Biochemist: A phenylalanine sits in a loop of our target, a phage protein, with strands, a second loop and a helix making up the site around it. What does a 63-residue minibinder need to fit there?

Target: MAREIKSFNMFGVHYTSRQFSAVDGLSMMSEIQSVPPEELLKGTDVLAHPEDHPEGIWLPLTAANINLYVVDRAKVIAPVQVLALLSEVVTDWNFGFLKDWTGVKIPSRFVEDIKSVKTAHSPSVVASLVANGSASMRELEEYYSTQDAFKMIDIMTAKSVNEALASEASHNRIKKG

Starting binder: MSKEELLIKEVFQMFKNEGYDEKDIKEFLEEYKKNNPEMEPYDYDAIIEEGEKFLKKKRKKRQ

Computed backbone of the complex, before any changes:
């Protein structure tokens, strides 16, 4: 578990993109459509070749650098289309895991007791992980990705379900005995 | 325009500018799309590499 870095070439231009922290990604998820490009791309750098660095220099994707360097080297694809695709790649890199994410199954008889831990899209995800001792706030802000936070929530949920099943089994033996 | 259509447009024009026959470029792209139905914009280097192999082989046969 850690924030991973992806390196790729898109239309002749090289990028690196680091996964958002768990805190940053969870904050963005419900409002991803309204996130400005420079915020969405804040973990993404571009390899640029300005006149003073013909060998290449990695630059952050500020609004100015987006306008200058997020382009098709071959000039076939309009810059606005390149930016849209780059944004899609970065969004999928950070949140694409959700397409197939089913999470740990909670038997319906335990849902009321467990459901506060299962709120993956709220501030309570961070609070739940910290309160449970699964991660520190600093680790969720700096080290763990959003996907890591979802994995930790699943581990916590599985533990809670197993404890509920064990408690139920113990109660049934006493009752029968 | 879809990400696949943009990628195909880019690759077609690049090989056309390098002087490859348009029929051969279209044949390559149709075969590539058949074998890679989930194309991504970051597949660019792989597509170019495979395209050069295919198109150079076709040009050699025409000679």
């Amino acid at each position: 578990m850690a924030r991973e870095i992806k390196s790729f070439n898109m239309f002749g231009v090289h990028y690196t993109s680091r996964q958002f922290s768990a805190v940053d990604g969870l904050s963005m998820m419900s409002e991803i459509q309204s996130v400005p490009p420079e915020e969405l791309l804040k973990g993404t750098d571009v390899l640029a070749h300005p006149e003073d660095h013909p060998e290449g220099i990695w630059l952050p994707l500020t609004a100015a650098n987006i306008n200058l360097y997020v382009v098709d080297r071959a000039k076939v694809i309009a810059p606005v289309q390149v930016l849209a695709l780059l944004s899609e790649v970065v969004t999928d890199w950070n949140f694409g895991f959700l397409k197939d994410w089913t999470g740990v199954k909670i038997p319906s008889r335990f849902v009321e007791d467990i459901k506060s831990v299962k709120t993956a899209h709220s501030p309570s995800v961070v609070a739940s992980l910290v309160a449970n001792g699964s991660a520190s706030m600093r680790e969720l802000e700096e080290y763990y990705s959003t996907q890591d936070a979802f994995k930790m929530i699943d581990i916590m949920t599985a533990k809670s379900v197993n404890e509920a099943l064990a408690s139920e089994a113990s109660h049934n033996r006493i009752k029968k005995g | 325009m879809s990400k696949e259509e943009l990628l195909i447009k880019e690759v077609f024009q690049m090989f056309k500018n390098e002087g490859y026959d348009e029929k051969d470029i279209k044949e390559f792209l149709e075969e590539y799309k058949k074998n890679n139905p989930e194309m991504e914009p970051y597949d660019y280097d792989a597509i170019i590499e495979e395209g050069e192999k295919f198109l150079k082989k076709k040009r050699k046969k025409r000679q």

Structural biologist: That residue is the target's Phe11. The binder approaches with its first helix, a loop and the start of its third helix. All the structures here are computer models, and every effect on binding is estimated from them rather than measured. Each round makes swaps in the binder and compares the result with the baseline, the best design so far.

Biochemist: What happens with valine in place of Pro41?

Structural biologist: This loop proline rests against the target's Met10, Leu85 and Val89. With the swap, predicted affinity increases greatly, and Val41 enters the baseline. Valine touches target Met10 and Phe11, while the binder's Glu10 gains contact with target Asp72, Ala74 and Ile77, and its Leu6 leaves target Leu85. A branched hydrocarbon suits this greasy patch, but the gain may also reflect the whole binder settling differently.

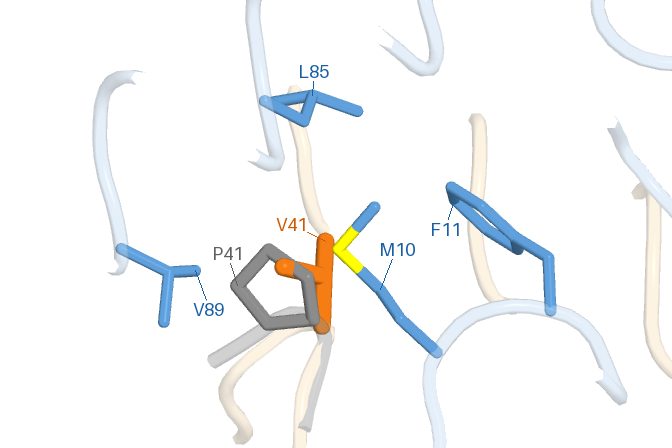
Valine in place of Pro41 near target Met10, Phe11, Leu85 and Val89, with the old side chain gray, the new one orange and the target's residues blue. Each close-up shows one of several predicted models, with close polar atoms joined by dashes; some don't hold up in repeat predictions, and the text doesn't count them.

Biochemist: And threonine in place of Tyr42, next door?

Structural biologist: The tyrosine lies against the target's Phe8 and Val89. Threonine is favored by the calculation and is carried forward. It keeps both partners, so the contacts don't explain the gain. Perhaps the smaller side chain fits more comfortably.

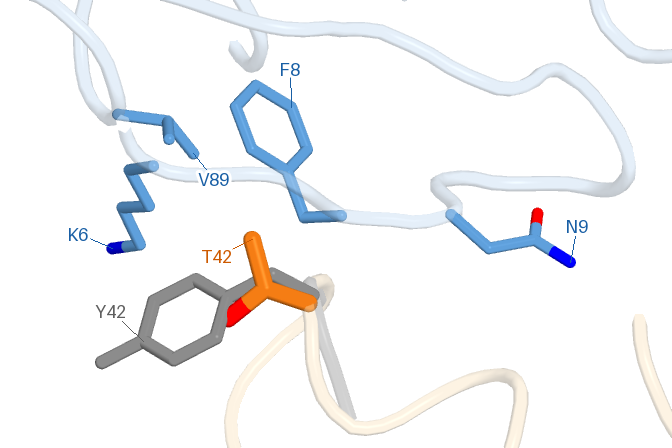
Threonine in place of Tyr42, with target Phe8, Asn9 and Val89.

Biochemist: What about histidine in place of Glu10, on the first helix?

Structural biologist: Glutamate touches the target's Phe11, Ala74, Ile77 and Asp72, whose negative charge it shares. The variant underperforms in silico, so Glu10 stays. Histidine keeps Phe11 and hydrogen bonds to Asp72, but gives up Ala74 and Ile77. Removing the charge repulsion apparently isn't enough in this setting.

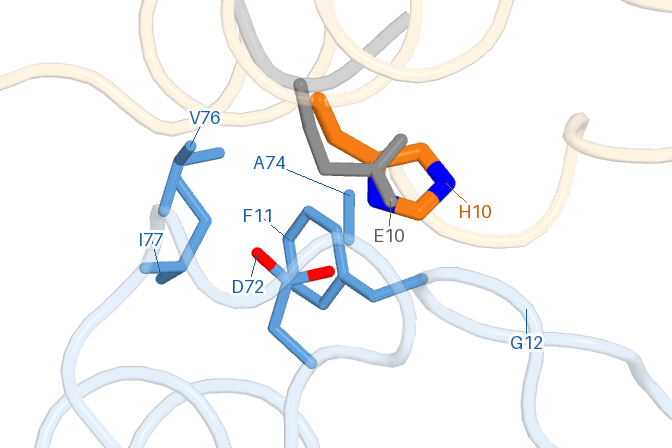
Histidine in place of Glu10, with target Phe11, Asp72, Ala74 and Ile77.

Biochemist: Suppose we combine glutamate in place of Lys26, aspartate in place of Glu30, proline in place of Val41 and asparagine in place of Gln63.

Structural biologist: Of those, only Val41 steadily touches the target, at Met10 in this comparison. Predicted affinity is about the same, and the baseline stands. Proline meets target Met10 and Leu85, while the other new residues stay off the interface. Valine's earlier advantage may depend on its surroundings, or the other swaps may offset its loss.

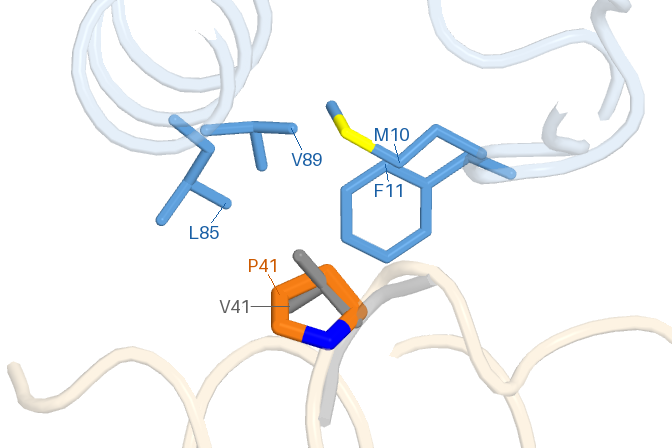
Proline in place of Val41, with target Met10, Phe11, Leu85 and Val89.

Biochemist: How does tryptophan in place of Glu10 fare?

Structural biologist: It replaces the glutamate lying among target Phe11, Asp72, Ala74 and Ile77. Predicted affinity decreases sharply, and the swap is dropped. No reliable bound arrangement emerges, so I can only suggest that the double ring is too bulky for the space between the target's loops.

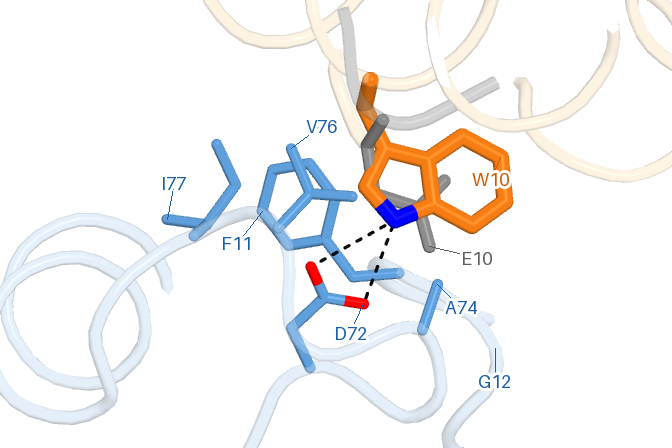
Tryptophan in place of Glu10, with target Phe11, Asp72, Ala74 and Ile77.

Biochemist: Take valine in place of Leu7, isoleucine in place of Met14, proline in place of Val41 and tyrosine in place of Thr42.

Structural biologist: Leu7 only grazes target Phe11, and Met14 has no lasting partner. Val41 touches target Met10, and Thr42 meets target Phe8 and Val89. The set is disfavored by the calculation and discarded. Val7 and Tyr42 keep their predecessors' partners, Ile14 reaches target Ala74, and Pro41 touches target Met10 and Phe11. Meanwhile the binder's Lys3 loses target Leu85 and its salt bridge to target Glu88. Undoing the earlier loop swaps could contribute, but no single change can be blamed.

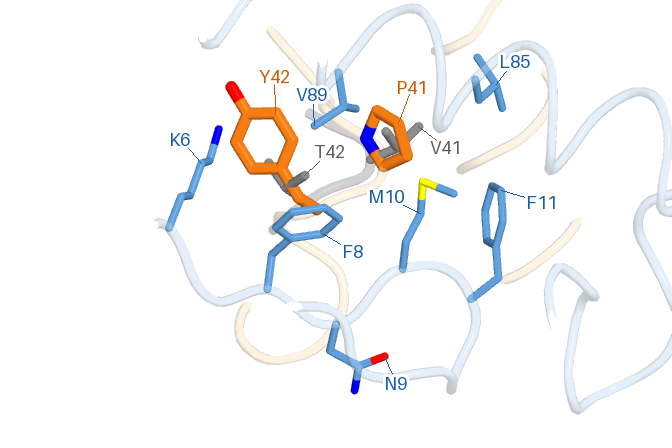
Proline in place of Val41 and tyrosine in place of Thr42, with target Phe8, Met10, Phe11 and Val89.

Biochemist: What does arginine in place of Lys3 do?

Structural biologist: Lysine lies along the target's Leu85 and pairs its charge with Glu88. Predicted affinity decreases with arginine, so lysine remains. Arginine keeps Leu85 and the salt bridge, and also leans against Glu88, which leaves the decline unexplained. Its broader tip may fit less well.

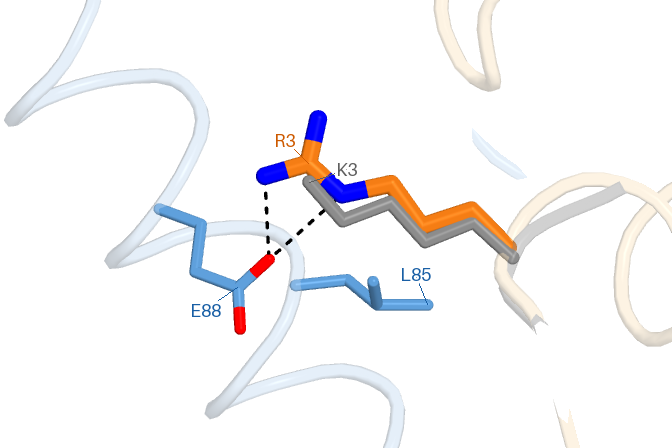
Arginine in place of Lys3, with target Leu85 and Glu88.

Biochemist: Now consider lysine in place of Leu6, histidine in place of Glu10, glutamate in place of Lys26 and histidine in place of Tyr44.

Structural biologist: Leu6 touches target Ile77 and Gln81, Glu10 sits by target Phe11 and Asp72, and Lys26 is off the interface. Tyr44, on the third helix, covers target Asn9, Phe11 and Gly12. This combination outperforms the baseline in silico, and all four swaps are carried forward.

Lys6 keeps leucine's partners and adds target Phe11, plausibly through its long hydrocarbon stem. His10 touches Phe11 and hydrogen bonds to Asp72, His44 keeps tyrosine's partners, and Glu26 makes no steady contact. The binder's Gln13 and Met14 also reach target Ala74, and its Lys9 reaches target Ile77. Histidine at position 10 was disfavored alone, so either its companions change its fit or they outweigh its cost.

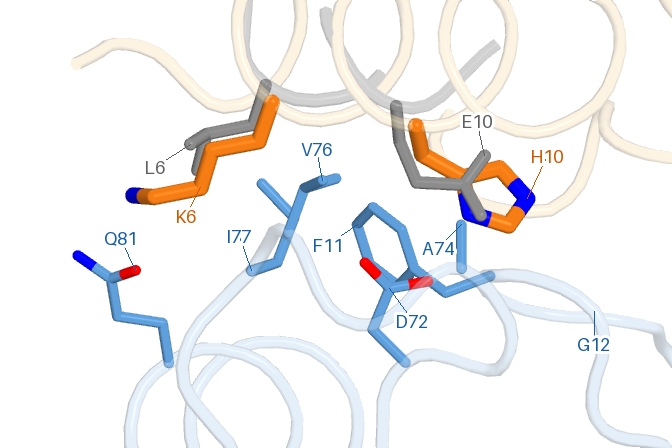
Histidine in place of Glu10 and lysine in place of Leu6, with target Phe11, Asp72, Ile77 and Gln81.

Biochemist: How about valine in place of Thr42?

Structural biologist: Threonine sits against target Phe8 and Val89. Valine is strongly disfavored by the calculation, and Thr42 stays. Valine holds Val89 but loses Phe8, and the loop seems to shift: the binder's Asp43 takes up Phe8, Asp43 and His44 hydrogen bond to the backbone of target Asn9, and Val41 loses target Met10 and Phe11. Since valine nearly matches threonine in shape, I infer that the hydroxyl helps position the loop.

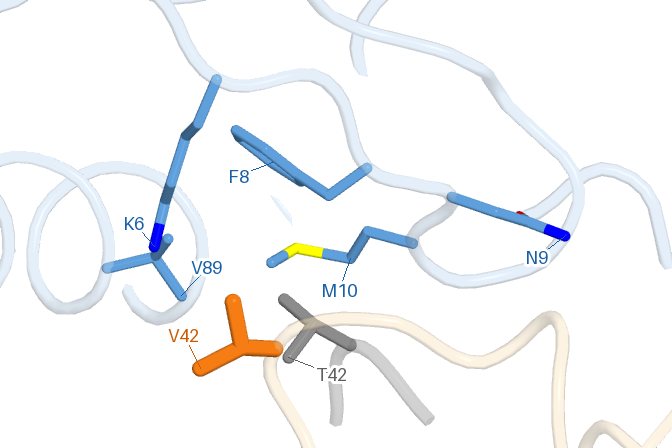
Valine in place of Thr42, with target Phe8, Asn9, Met10 and Val89.

Biochemist: What of histidine in place of Lys3, isoleucine in place of Lys6, leucine in place of Lys9 and isoleucine in place of His10?

Structural biologist: On the target, Lys3 engages Leu85 and Glu88, Lys6 meets Phe11, Ile77 and Gln81, Lys9 touches Val76 and Ile77, and His10 bridges Phe11 and Asp72. The variant underperforms badly in silico and is set aside. Its placement on the target is uncertain. Removing the side chains that pair with Glu88 and Asp72 may cost more than added hydrocarbon repays, though the swaps can't be separated.

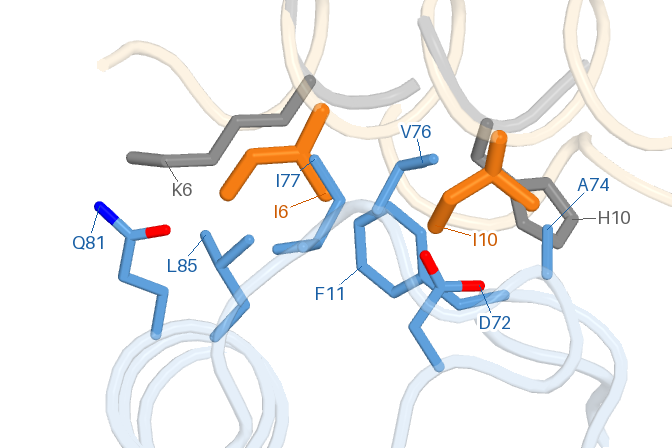
Isoleucine in place of both Lys6 and His10, laid onto the earlier design's pose, with target Phe11, Asp72, Ile77 and Gln81.

Biochemist: And tyrosine in place of His44?

Structural biologist: Histidine covers target Asn9, Phe11 and Gly12. Predicted affinity decreases, so His44 is retained. Tyrosine keeps Asn9 and Gly12 but misses Phe11, and the binder's Asp45 no longer nestles against Asn9. The smaller ring probably fits this turn better. Because this reverses just one swap from the accepted group, it shows that His44 contributes in the present design.

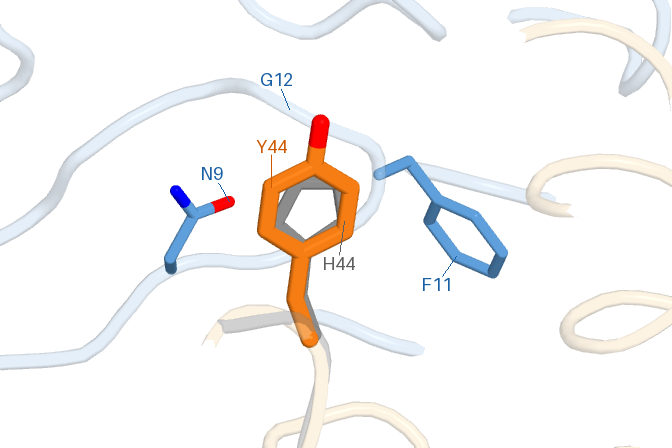
Tyrosine in place of His44, with target Asn9, Phe11 and Gly12.

Biochemist: What happens with lysine in place of His10?

Structural biologist: Histidine touches target Phe11 and hydrogen bonds to Asp72. The calculation heavily disfavors lysine, leaving the baseline intact. The modelled complex is too uncertain to read contacts from. A charge opposite to Asp72 doesn't suffice, perhaps because a long, charged side chain is hard to accommodate beside Phe11.

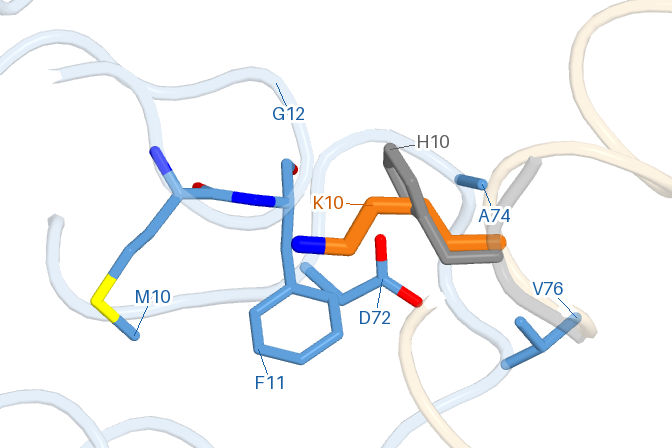
Lysine in place of His10, laid onto the earlier design's pose, with target Phe11, Asp72 and Ala74.

Biochemist: How does glutamine in place of His44 compare?

Structural biologist: Here the outgoing ring lies over target Asn9, Phe11 and Gly12. Glutamine underperforms in silico and isn't kept. It touches Asn9 and Phe11 and hydrogen bonds to the backbone of Phe11 and Gly12, but the binder's Val41 loses Phe11 and its Met14 loses target Ala74. Taken with the tyrosine result, this suggests that a compact ring serves better than either a larger ring or a flexible amide.

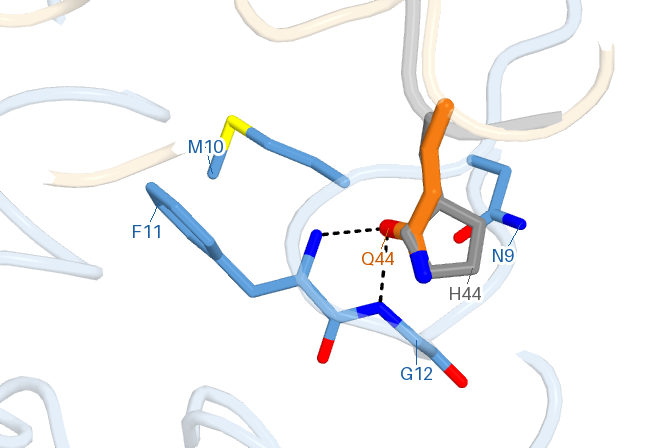
Glutamine in place of His44, with target Asn9, Phe11 and Gly12.

Biochemist: And glutamine in place of His10?

Structural biologist: That removes the ring between target Phe11 and Asp72. Predicted affinity decreases, and histidine stays. Glutamine touches target Phe11, Asp72 and Ala74, hydrogen bonding to Asp72 and the Phe11 backbone. Farther along the helix, though, Lys9 loses target Ile77 and Met14 loses target Ala74. The local gains may come at the expense of how the helix sits.

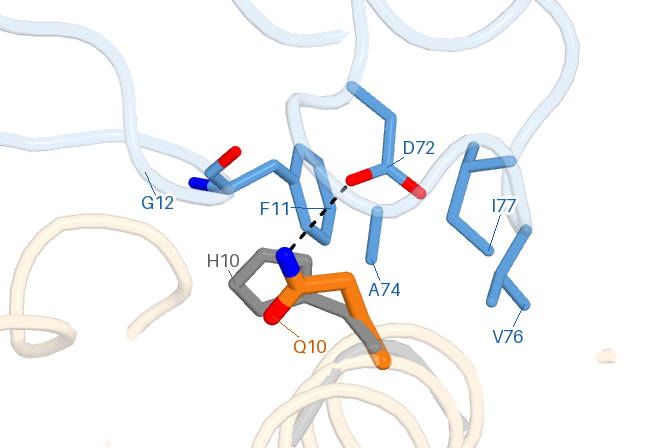
Glutamine in place of His10, with target Phe11, Asp72, Ala74 and Ile77.

Biochemist: What does tyrosine in place of Thr42 do in this baseline?

Structural biologist: Threonine still meets target Phe8 and Val89. Tyrosine is disfavored by the calculation, so Thr42 remains. The partners are unchanged and offer no explanation, but the result agrees with the earlier comparison. With valine also disfavored, the position seems to want a side chain both small and polar.

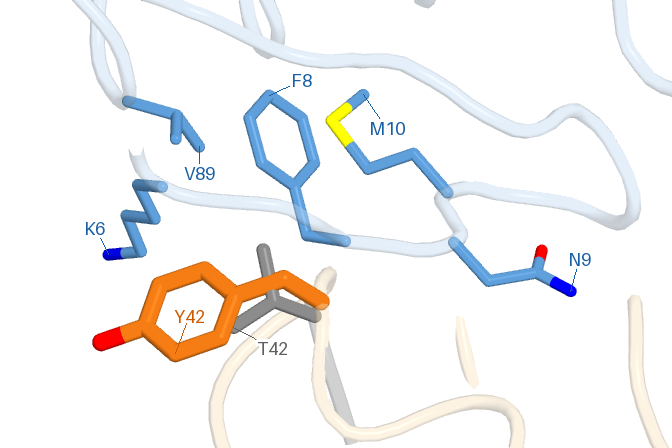
Tyrosine in place of Thr42, with target Phe8, Asn9 and Val89.

Biochemist: Consider isoleucine in place of Lys3, lysine in place of His10, aspartate in place of Gln13 and glutamate in place of Met14.

Structural biologist: On the target, Lys3 meets Leu85 and Glu88, His10 meets Phe11 and Asp72, Gln13 touches Ala74 and Val76, and Met14 touches Arg73 and Ala74. Predicted affinity decreases steeply, and the set is rejected. No dependable binding geometry appears. Lysine at position 10 was heavily disfavored alone and could account for this, so we learn little about the other swaps.

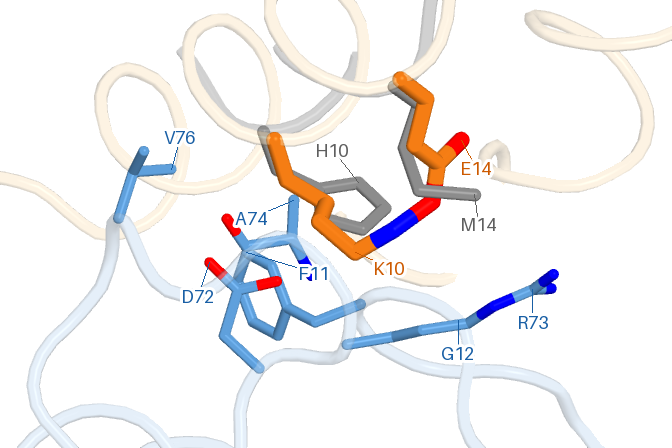
Lysine in place of His10 and glutamate in place of Met14, laid onto the earlier design's pose, with target Phe11, Asp72, Arg73 and Ala74.

Biochemist: Which design comes out best overall?

Structural biologist: The one carrying Lys6, His10, Glu26, Val41, Thr42 and His44. It far outperforms the starting binder in silico, and its interface is modelled with confidence.

Final binder: MSKEEKLIKHVFQMFKNEGYDEKDIEEFLEEYKKNNPEMEVTDHDAIIEEGEKFLKKKRKKRQ

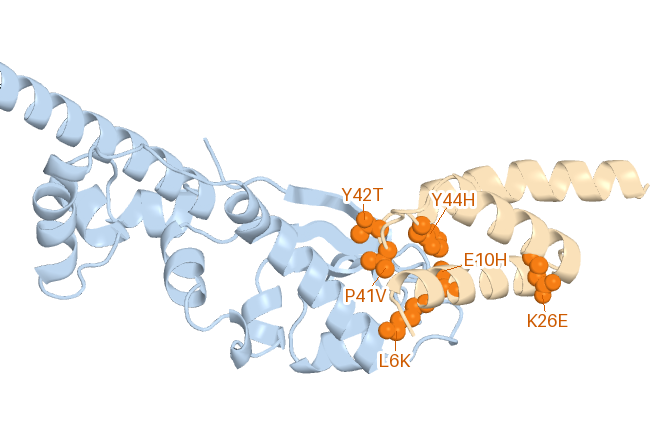
The whole final complex, with the target pale blue, the binder pale orange and the side chains that differ from the start as orange spheres.

Biochemist: So what does this target want from a binder?

Structural biologist: The predictions favor surrounding its Phe11 with the binder's Lys6, His10, Val41 and His44. In the binder's loop, they favor a small hydrophobic residue at 41 against target Met10, though proline matched valine in one combination, and threonine at 42 against target Phe8 and Val89. Position 44 does best with a compact ring, beside Asp45, which hydrogen bonds to target Asn9.

On the first helix, they favor lysine at 3 for target Leu85 and Glu88. Histidine at 10 pairs with target Asp72, but is favored over glutamate only as part of a combination. Lys6, Lys9, Gln13 and Met14 cover the target's Arg73, Ala74, Val76, Ile77 and Gln81, though none was tested alone.

The calculation argues most strongly against tryptophan or lysine at 10, valine at 42 and the combined, more hydrophobic rewrite of the first helix. It also disfavors arginine at 3, glutamine at 10 or 44, and tyrosine at 42 or 44. An extra hydrogen bond or a larger side chain is no guarantee of higher predicted affinity, especially when contacts elsewhere are lost.